User: The target is the anti-sigma factor antagonist from Deferribacterales.

Target sequence: MWEYKNEGGITTVITPPKSINYDTLEDFRKLVRELAESGCVKAVINMNRTIYIDSSGLGTLVKAAADLRHSGGDLRLAAVSPGITDILRITSLHKVLKVYKDTESALKSYG

Starting antibody Fv, numbered sequentially along each chain: VH: QVQLVQSGAEVKKPGASVKVSCKASGYTLSEFYTNWVRQAPGQGLEWMGLILADLGIINYAQKLQGRVTMTTDTSTSTAYMELRSLRSDDTAVYYCARGFDPEGKDYWGQGTLVTVSS VL: DIQMTQSPSSLSASVGDRVTITCKASQNIDNFVGWYQQKPGKAPKRLIYSASYLVSGVPSRFSGSGSGTEFTLTISNLQPEDFATYYCQQVYNGKLTFGQGTKLEIK

Predicted structure:
Amino acid sequence: MWEYKNEGGITTVITPPKSINYDTLEDFRKLVRELAESGCVKAVINMNRTIYIDSSGLGTLVKAAADLRHSGGDLRLAAVSPGITDILRITSLHKVLKVYKDTESALKSYG
Amino acid sequence: QVQLVQSGAEVKKPGASVKVSCKASGYTLSEFYTNWVRQAPGQGLEWMGLILADLGIINYAQKLQGRVTMTTDTSTSTAYMELRSLRSDDTAVYYCARGFDPEGKDYWGQGTLVTVSS
Amino acid sequence: DIQMTQSPSSLSASVGDRVTITCKASQNIDNFVGWYQQKPGKAPKRLIYSASYLVSGVPSRFSGSGSGTEFTLTISNLQPEDFATYYCQQVYNGKLTFGQGTKLEIK
Repeated sequence: MWEYKNEGGITTVITPPKSINYDTLEDFRKLVRELAESGCVKAVINMNRTIYIDSSGLGTLVKAAADLRHSGGDLRLAAVSPGITDILRITSLHKVLKVYKDTESALKSYG
Repeated sequence: QVQLVQSGAEVKKPGASVKVSCKASGYTLSEFYTNWVRQAPGQGLEWMGLILADLGIINYAQKLQGRVTMTTDTSTSTAYMELRSLRSDDTAVYYCARGFDPEGKDYWGQGTLVTVSS
Repeated sequence: DIQMTQSPSSLSASVGDRVTITCKASQNIDNFVGWYQQKPGKAPKRLIYSASYLVSGVPSRFSGSGSGTEFTLTISNLQPEDFATYYCQQVYNGKLTFGQGTKLEIK
């Protein structure tokens, strides 16, 4: 279950399920589309409960980041597990996905 | 059950090419990155590169840039590593490995000995 | 490229001993280090990721520590099955490099 909370103005914190995979991604894509259409284009993905992500999940996060950047916002990751952080480094996706220690830091990064 | 099975040993002459296969079972090959690592006799491990096919990500070791090609064939669940312009110092055991699962475990093929001799 | 320098290149120890293997990176790589064990004729296996996290199923007598440029693998209460070659690997920037290895031999 993807959860989300508006944090004021155009900023939203989204909390993914334990596993980010093909079966759970359609709800997330709908959410990102709705946020972009409503002007809520600054997203923080709180990964504190997420232990698994496959290539579908990685690709969807990258596309969502690109879409929100095109709309003047961004998608930023917070509280990413050590294993997933290693995957981002190994695949060089850390160059396109910004990672922060916790949601507070990621929210502050938007100014 | 995750398993990686590699093609058999090969003997090559200098200047030739070799293409090592790595057949994956128990998972969808293109959803995970695959490393290629080699080890010359009596020597340490040398990372050659990785591929994550679904995202179009391919990283090669700088030393091998221009001589190596890594590909996947999703219809046969097989990863390939081709090394061209072989030299005697390319003699090694070549491994494929799937990197990450949720518990941090990696999975390795059994290795493929490639011998390059004149 | 980021170079990983292991020390010592070999060491001898007895069952029950505590040993430490060190790996130094040529630049700050935060905690992006893994440790591998390889026995003769076998593929390597990962023991530790992110400098200090044990892979599931690895005995707790293995531990990793360090950040920045210096990293250690510690094996306490050595067992006969621990005599092997150990490698560090950096995973910092998508161009992965191994250390040269440390051979741990029975005394």

Reply: All structures and effects described here come from a structure prediction model, with no binding measurements behind them.

User: What does heavy-chain Tyr33Trp/Phe100Leu do?

Reply: This variant is predicted to bind much more weakly than the starting design, which remains the reference. Originally, heavy-chain Tyr33 rests against target Ile90, and heavy-chain Phe100 against target Gly83 and Ile87. Reshaping both may spoil the hydrophobic fit, but no reliable pose emerges to show how.

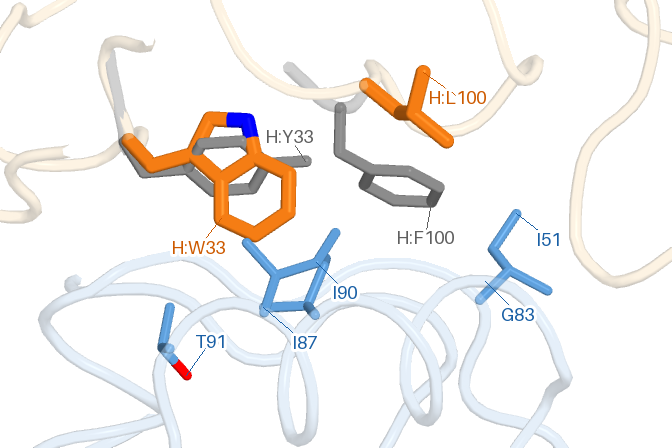
Heavy-chain Tyr33Trp/Phe100Leu overlaid on the reference pose, with old side chains gray, new ones orange and target residues, including Ile87 and Ile90, blue. Only one of the repeated predictions is pictured each time, with dashes for its possible hydrogen bonds; the text counts only contacts that most of the models share.

User: What about heavy-chain Leu55His with light-chain Val91Glu/Tyr92Gln?

Reply: Predicted binding is far weaker. In the reference, heavy-chain Leu55 touches target Ser55 and Leu58, while light-chain Val91 and Tyr92 meet target Ile90 and Arg89, respectively. Polar replacements plausibly suit this packing poorly, though the variant cannot be placed with confidence.

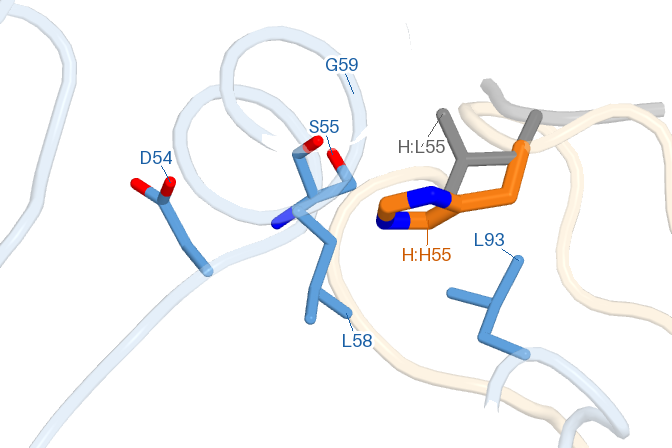
Heavy-chain Leu55His overlaid on the reference pose near target Ser55 and Leu58.

User: And light-chain Val91Ile/Asn93Asp?

Reply: This pair is predicted to bind much more tightly and becomes the reference. The larger light-chain Ile91 keeps target Ile90 and also reaches Asp86. Where light-chain Asn93 only grazed the surface, aspartate hydrogen-bonds to target Ser92, lies against His94 and forms a salt bridge with Lys95. Fuller packing and complementary charge may both help, although heavy-chain Ile57 loses contact with target Thr91.

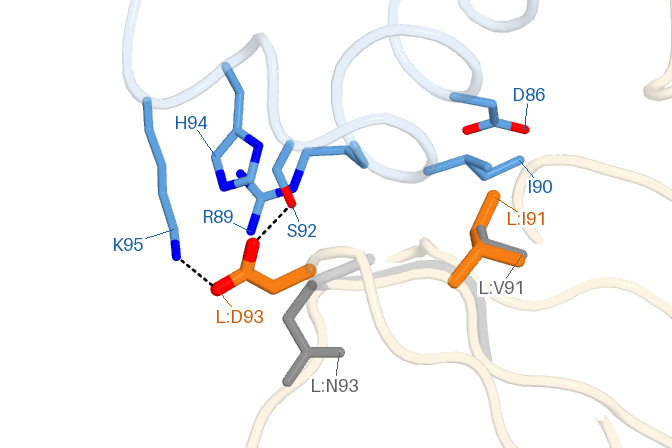
Light-chain Val91Ile/Asn93Asp with target Asp86, Ile90, Ser92, His94 and Lys95.

User: How does heavy-chain Asn59Gln with light-chain Tyr53Trp fare?

Reply: It is predicted to bind much more weakly than the new reference. Heavy-chain residue 59 loses its faint contact with target Ile90 and Ser92, and the light-chain ring at 53 moves from target Pro82 to Lys101. Light-chain Asp93 also loses its interactions with target Ser92, His94 and Lys95, which may contribute to the drop.

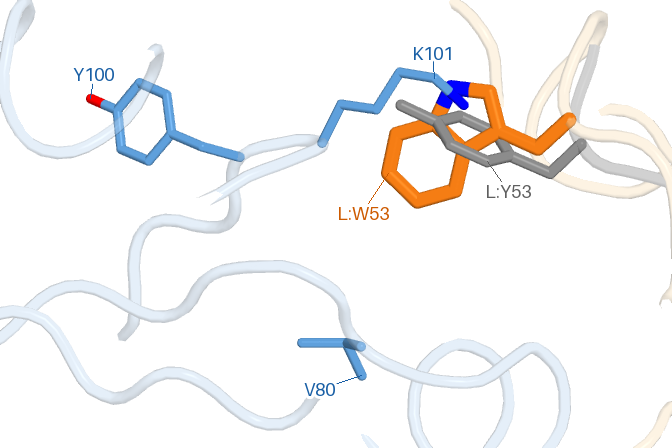
Light-chain Tyr53Trp near target Val80, Tyr100 and Lys101, with the reference overlaid on the variant's pose.

User: What happens with heavy-chain Phe32Tyr and light-chain Tyr53Asn/Gly94Asn?

Reply: Much weaker binding is predicted, with no dependable pose. The variant removes the light-chain ring covering target Pro82 and the glycine whose backbone hydrogen-bonds to that of target Arg89. Glycine may permit that close approach, but its role cannot be separated from the other mutations.

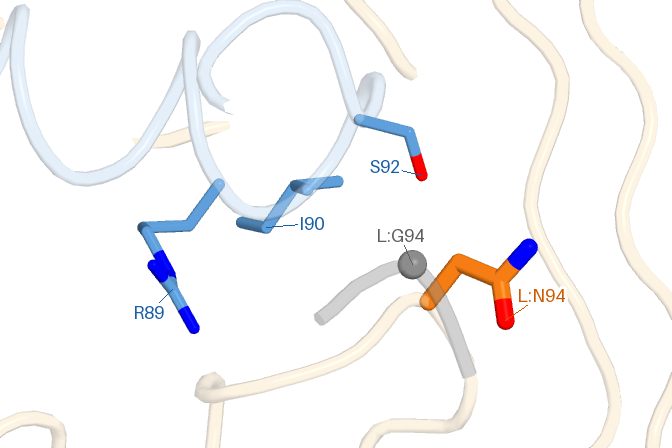
Light-chain Gly94Asn beside target Arg89, Ile90 and Ser92.

User: What about light-chain Phe32Val/Tyr49Trp/Ser50Tyr/Tyr92Phe?

Reply: This variant, too, is expected to bind far more weakly. In the reference, the three light-chain aromatics cover target Pro82, Gly83, Thr85 and Arg89, while light-chain Ser50 hydrogen-bonds to target Pro82 and Asp86. Enlarging neighbouring positions 49 and 50 could crowd this helix, though the new contacts are uncertain.

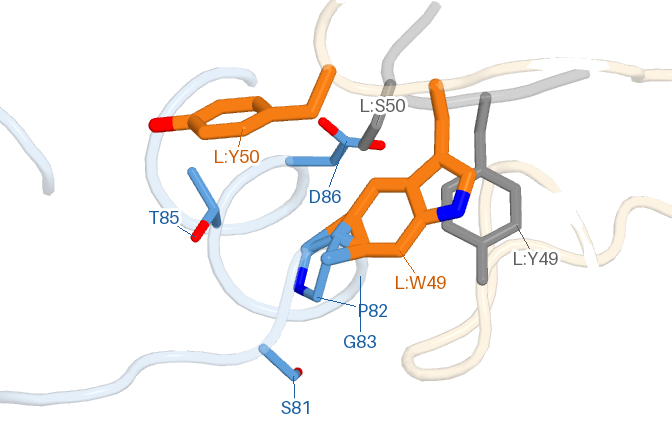
Light-chain Tyr49Trp/Ser50Tyr near target Pro82, Gly83 and Asp86.

User: And heavy-chain Tyr33Phe/Leu52Phe/Leu55Thr with light-chain Asp93Pro?

Reply: Modelled binding weakens sharply, and the complex has no trustworthy arrangement. Proline cannot keep light-chain Asp93's salt bridge to target Lys95, and threonine offers target Leu58 less nonpolar surface than heavy-chain Leu55 does. Either could matter, as could the two new phenylalanines.

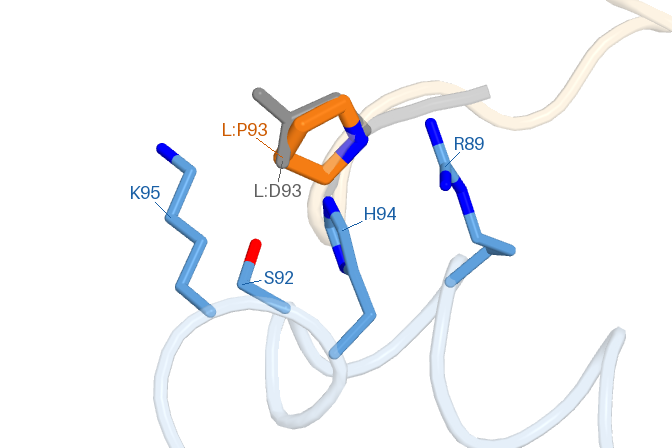
Light-chain Asp93Pro overlaid on the reference pose near target Ser92, His94 and Lys95.

User: What comes of heavy-chain Glu31Lys with light-chain Ser50Phe/Ile91Arg?

Reply: It is predicted to bind much more weakly. Replacing heavy-chain Glu31 removes a like charge near target Asp54, but the light chain gives up a hydroxyl that bonds to target Asp86 and puts a charge where isoleucine met target Ile90. Those costs may dominate, although no reliable pose confirms it.

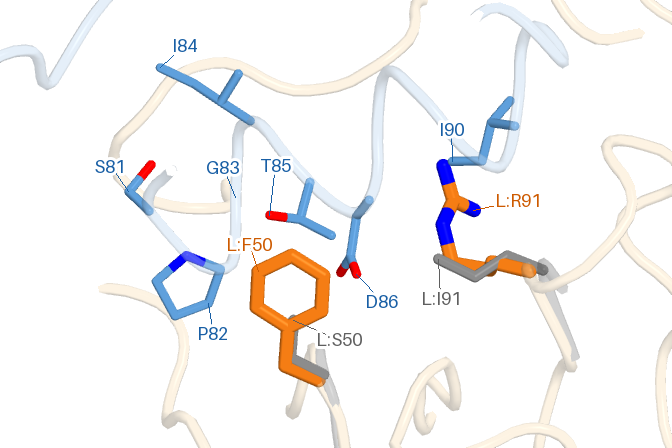
Light-chain Ser50Phe/Ile91Arg overlaid on the reference pose near target Pro82, Asp86 and Ile90.

User: How about light-chain Ser50Tyr/Asp93Tyr?

Reply: Again the prediction is far weaker binding, without a settled pose. Bulky rings replace the serine bonded to target Pro82 and Asp86 and the aspartate paired with target Lys95, so crowding and lost polar contacts are both plausible causes.

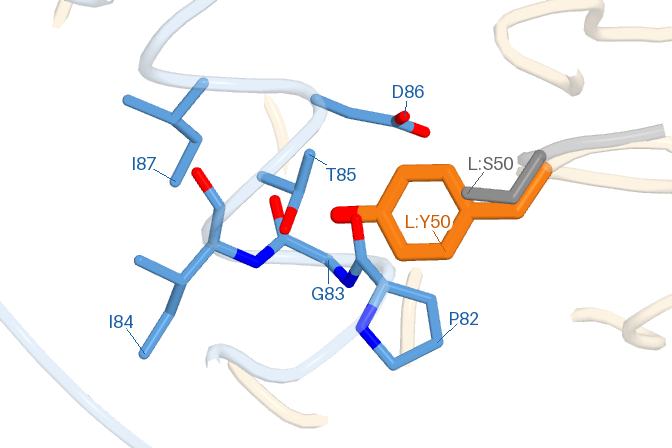
Light-chain Ser50Tyr overlaid on the reference pose near target Pro82, Thr85 and Asp86.

User: What does heavy-chain Glu31Gly/Leu52Phe/Phe100Pro do?

Reply: The variant is predicted to bind more tightly and becomes the reference. Heavy-chain Gly31 drops the negative charge near target Asp54 and makes a backbone hydrogen bond with target Ser55. Heavy-chain Phe52 settles against target Ser55, Leu58 and Thr91, a patch leucine hardly reached, while heavy-chain residue 100 switches from target Ile87 to Ile90.

Elsewhere, heavy-chain Tyr33 gains target Thr91, heavy-chain Pro102 leaves target Ile51, and light-chain Asp93 loses its bond to target Ser92. Heavy-chain Leu52Phe also appeared in an unfavorable variant, so the accompanying mutations matter.

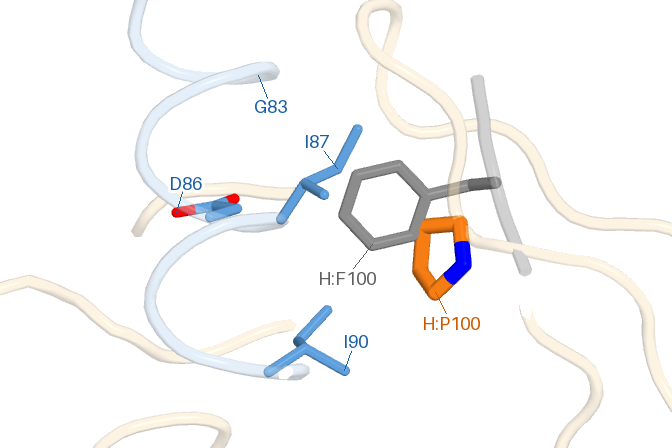
Heavy-chain Phe100Pro with target Gly83, Asp86, Ile87 and Ile90.

User: And heavy-chain Tyr33Phe/Ile57Thr with light-chain Ser50Lys?

Reply: This one is predicted to bind more weakly, and its pose shifts. Heavy-chain residue 33 trades target Thr91 for Asp86, and heavy-chain residue 57 trades target Leu93 for Thr91. Despite its opposite charge, light-chain Lys50 makes no salt bridge with target Asp86; it loses serine's hydrogen bonds and merely brushes target Thr85. Heavy-chain Pro100 also leaves target Ile90, suggesting a wider loss of fit.

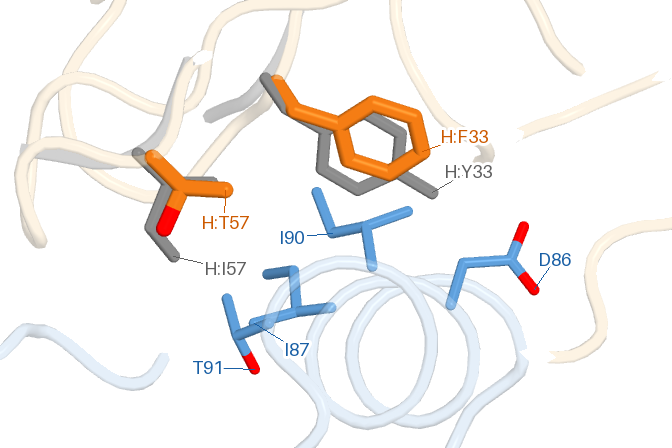
Heavy-chain Tyr33Phe/Ile57Thr near target Asp86, Ile87, Ile90 and Thr91, with the reference overlaid on the variant's pose.

User: What about heavy-chain Gly31Gln/Phe32Tyr with light-chain Asp30Glu/Val33Leu?

Reply: Predicted binding is essentially unchanged, so the reference stays. Heavy-chain Gln31 keeps the backbone bond to target Ser55, which therefore does not require glycine. Heavy-chain residue 32 exchanges packing against target Ile87 for a hydrogen bond to target Tyr52. Light-chain Glu30 gains a salt bridge with target Arg89, while light-chain residue 33 still has no stable contact. New polar contacts need not bring a net gain.

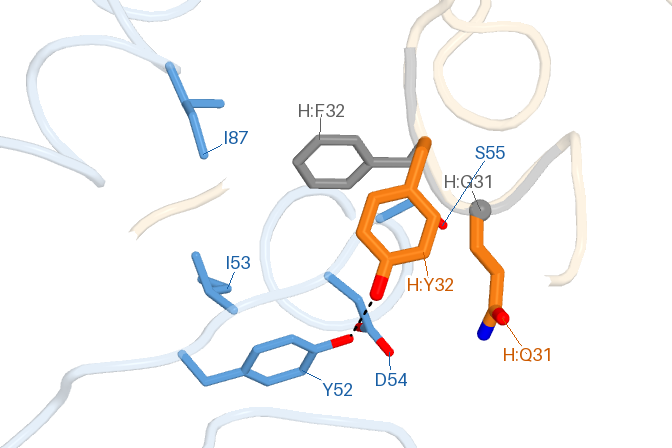
Heavy-chain Gly31Gln/Phe32Tyr with target Tyr52, Ser55 and Ile87.

User: How does heavy-chain Tyr33Thr/Glu103Arg with light-chain Asn31Lys/Ser50Ile fare?

Reply: Tighter binding is predicted, making this the reference. Light-chain Ile50 replaces hydrogen bonds to target Asp86 with packing against Thr85 and Asp86. That aspartate gains a salt bridge from light-chain Arg46 and contact with light-chain Tyr49, while light-chain Ile91 reaches target Arg89.

These gains may outweigh the losses: heavy-chain Thr33 only skims target Ile90 and Thr91, light-chain Asp93 loses its bonds to target His94 and Lys95, and light-chain Gly94 loses its bond to target Arg89. Heavy-chain Arg103 and light-chain Lys31 make no lasting contact, leaving their contribution unclear.

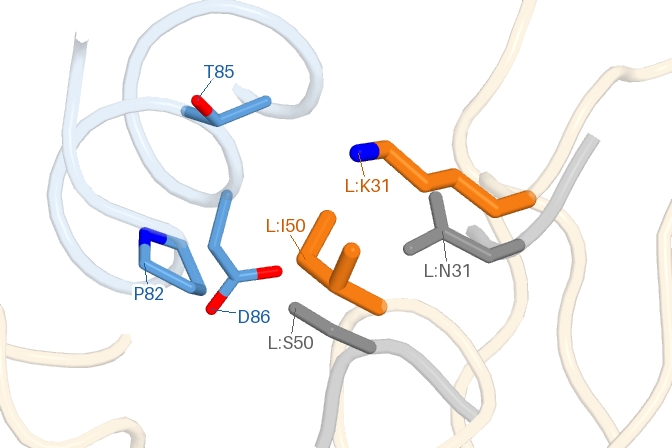
Light-chain Asn31Lys/Ser50Ile near target Pro82, Thr85 and Asp86.

User: What happens with heavy-chain Leu55Pro/Asn59Gly and light-chain Tyr92Asp?

Reply: The variant is expected to bind much more weakly and cannot be positioned reliably. It removes the heavy-chain leucine touching target Leu58 and the light-chain ring lying against target Arg89. Aspartate could in principle pair with that arginine, but any such attraction seems insufficient here.

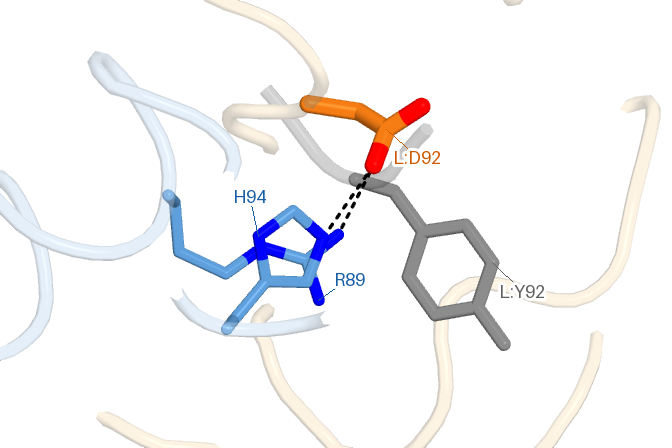
Light-chain Tyr92Asp beside target Arg89 and His94.

User: And heavy-chain Ile57Gly/Pro102Phe?

Reply: Predicted binding falls steeply, and the pose moves. Heavy-chain Gly57 has no side chain to reach target Leu93. Heavy-chain Pro102 sat against target Tyr52 and Ile87, whereas phenylalanine only grazes target Ile51 and Gly83, perhaps because it is too large for proline's niche.

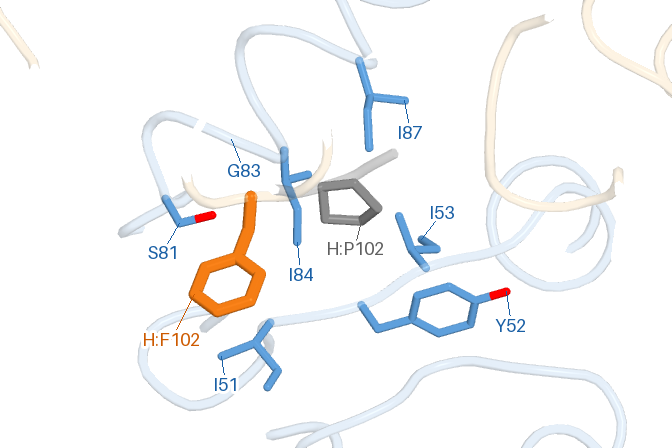
Heavy-chain Pro102Phe with target Ile51, Tyr52, Gly83 and Ile87.

User: Which design is best overall, and what does this target want?

Reply: The best carries heavy-chain Glu31Gly/Tyr33Thr/Leu52Phe/Phe100Pro/Glu103Arg and light-chain Asn31Lys/Ser50Ile/Val91Ile/Asn93Asp. It has a confidently modelled interface and is predicted to bind much more tightly than the start.

Final sequence: VH: QVQLVQSGAEVKKPGASVKVSCKASGYTLSGFTTNWVRQAPGQGLEWMGLIFADLGIINYAQKLQGRVTMTTDTSTSTAYMELRSLRSDDTAVYYCARGPDPRGKDYWGQGTLVTVSS VL: DIQMTQSPSSLSASVGDRVTITCKASQNIDKFVGWYQQKPGKAPKRLIYIASYLVSGVPSRFSGSGSGTEFTLTISNLQPEDFATYYCQQIYDGKLTFGQGTKLEIK

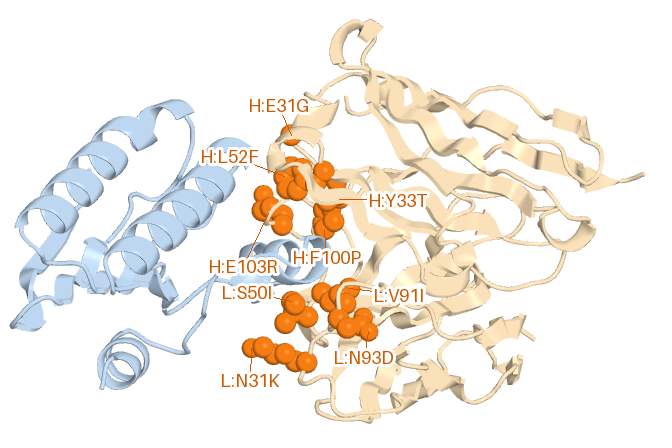
The final complex, with the target pale blue, the binder pale orange and side chains that differ from the start as orange spheres.

Because the mutations come in groups, preferences at single positions are inferences. The predictions favor nonpolar side chains around target Ile90, supplied by heavy-chain Leu50 and Pro100 and light-chain Ile91 and Leu96. Heavy-chain Phe52, Leu55 and Ile57 extend this cover over target Leu58, Thr91 and Leu93, while compact heavy-chain Pro102 fits target Tyr52 and Ile87.

Along target Pro82, Thr85, Asp86 and Arg89, they favor light-chain aromatics at 32, 49, 53 and 92, with isoleucine or serine at 50. Polar partners complete the interface: light-chain Arg46 for target Asp86, and heavy-chain Asp54 for target Ser55. Light-chain Asp93 accompanies a large predicted gain, although its salt bridge does not persist.

In the light chain, the predictions argue against charge at 91, aromatics or lysine at 50, and replacing Tyr53 or Tyr92. In the heavy chain, they disfavor tryptophan or phenylalanine at 33, a bulky ring at 102, and giving up the branched hydrophobic side chains at 55 and 57.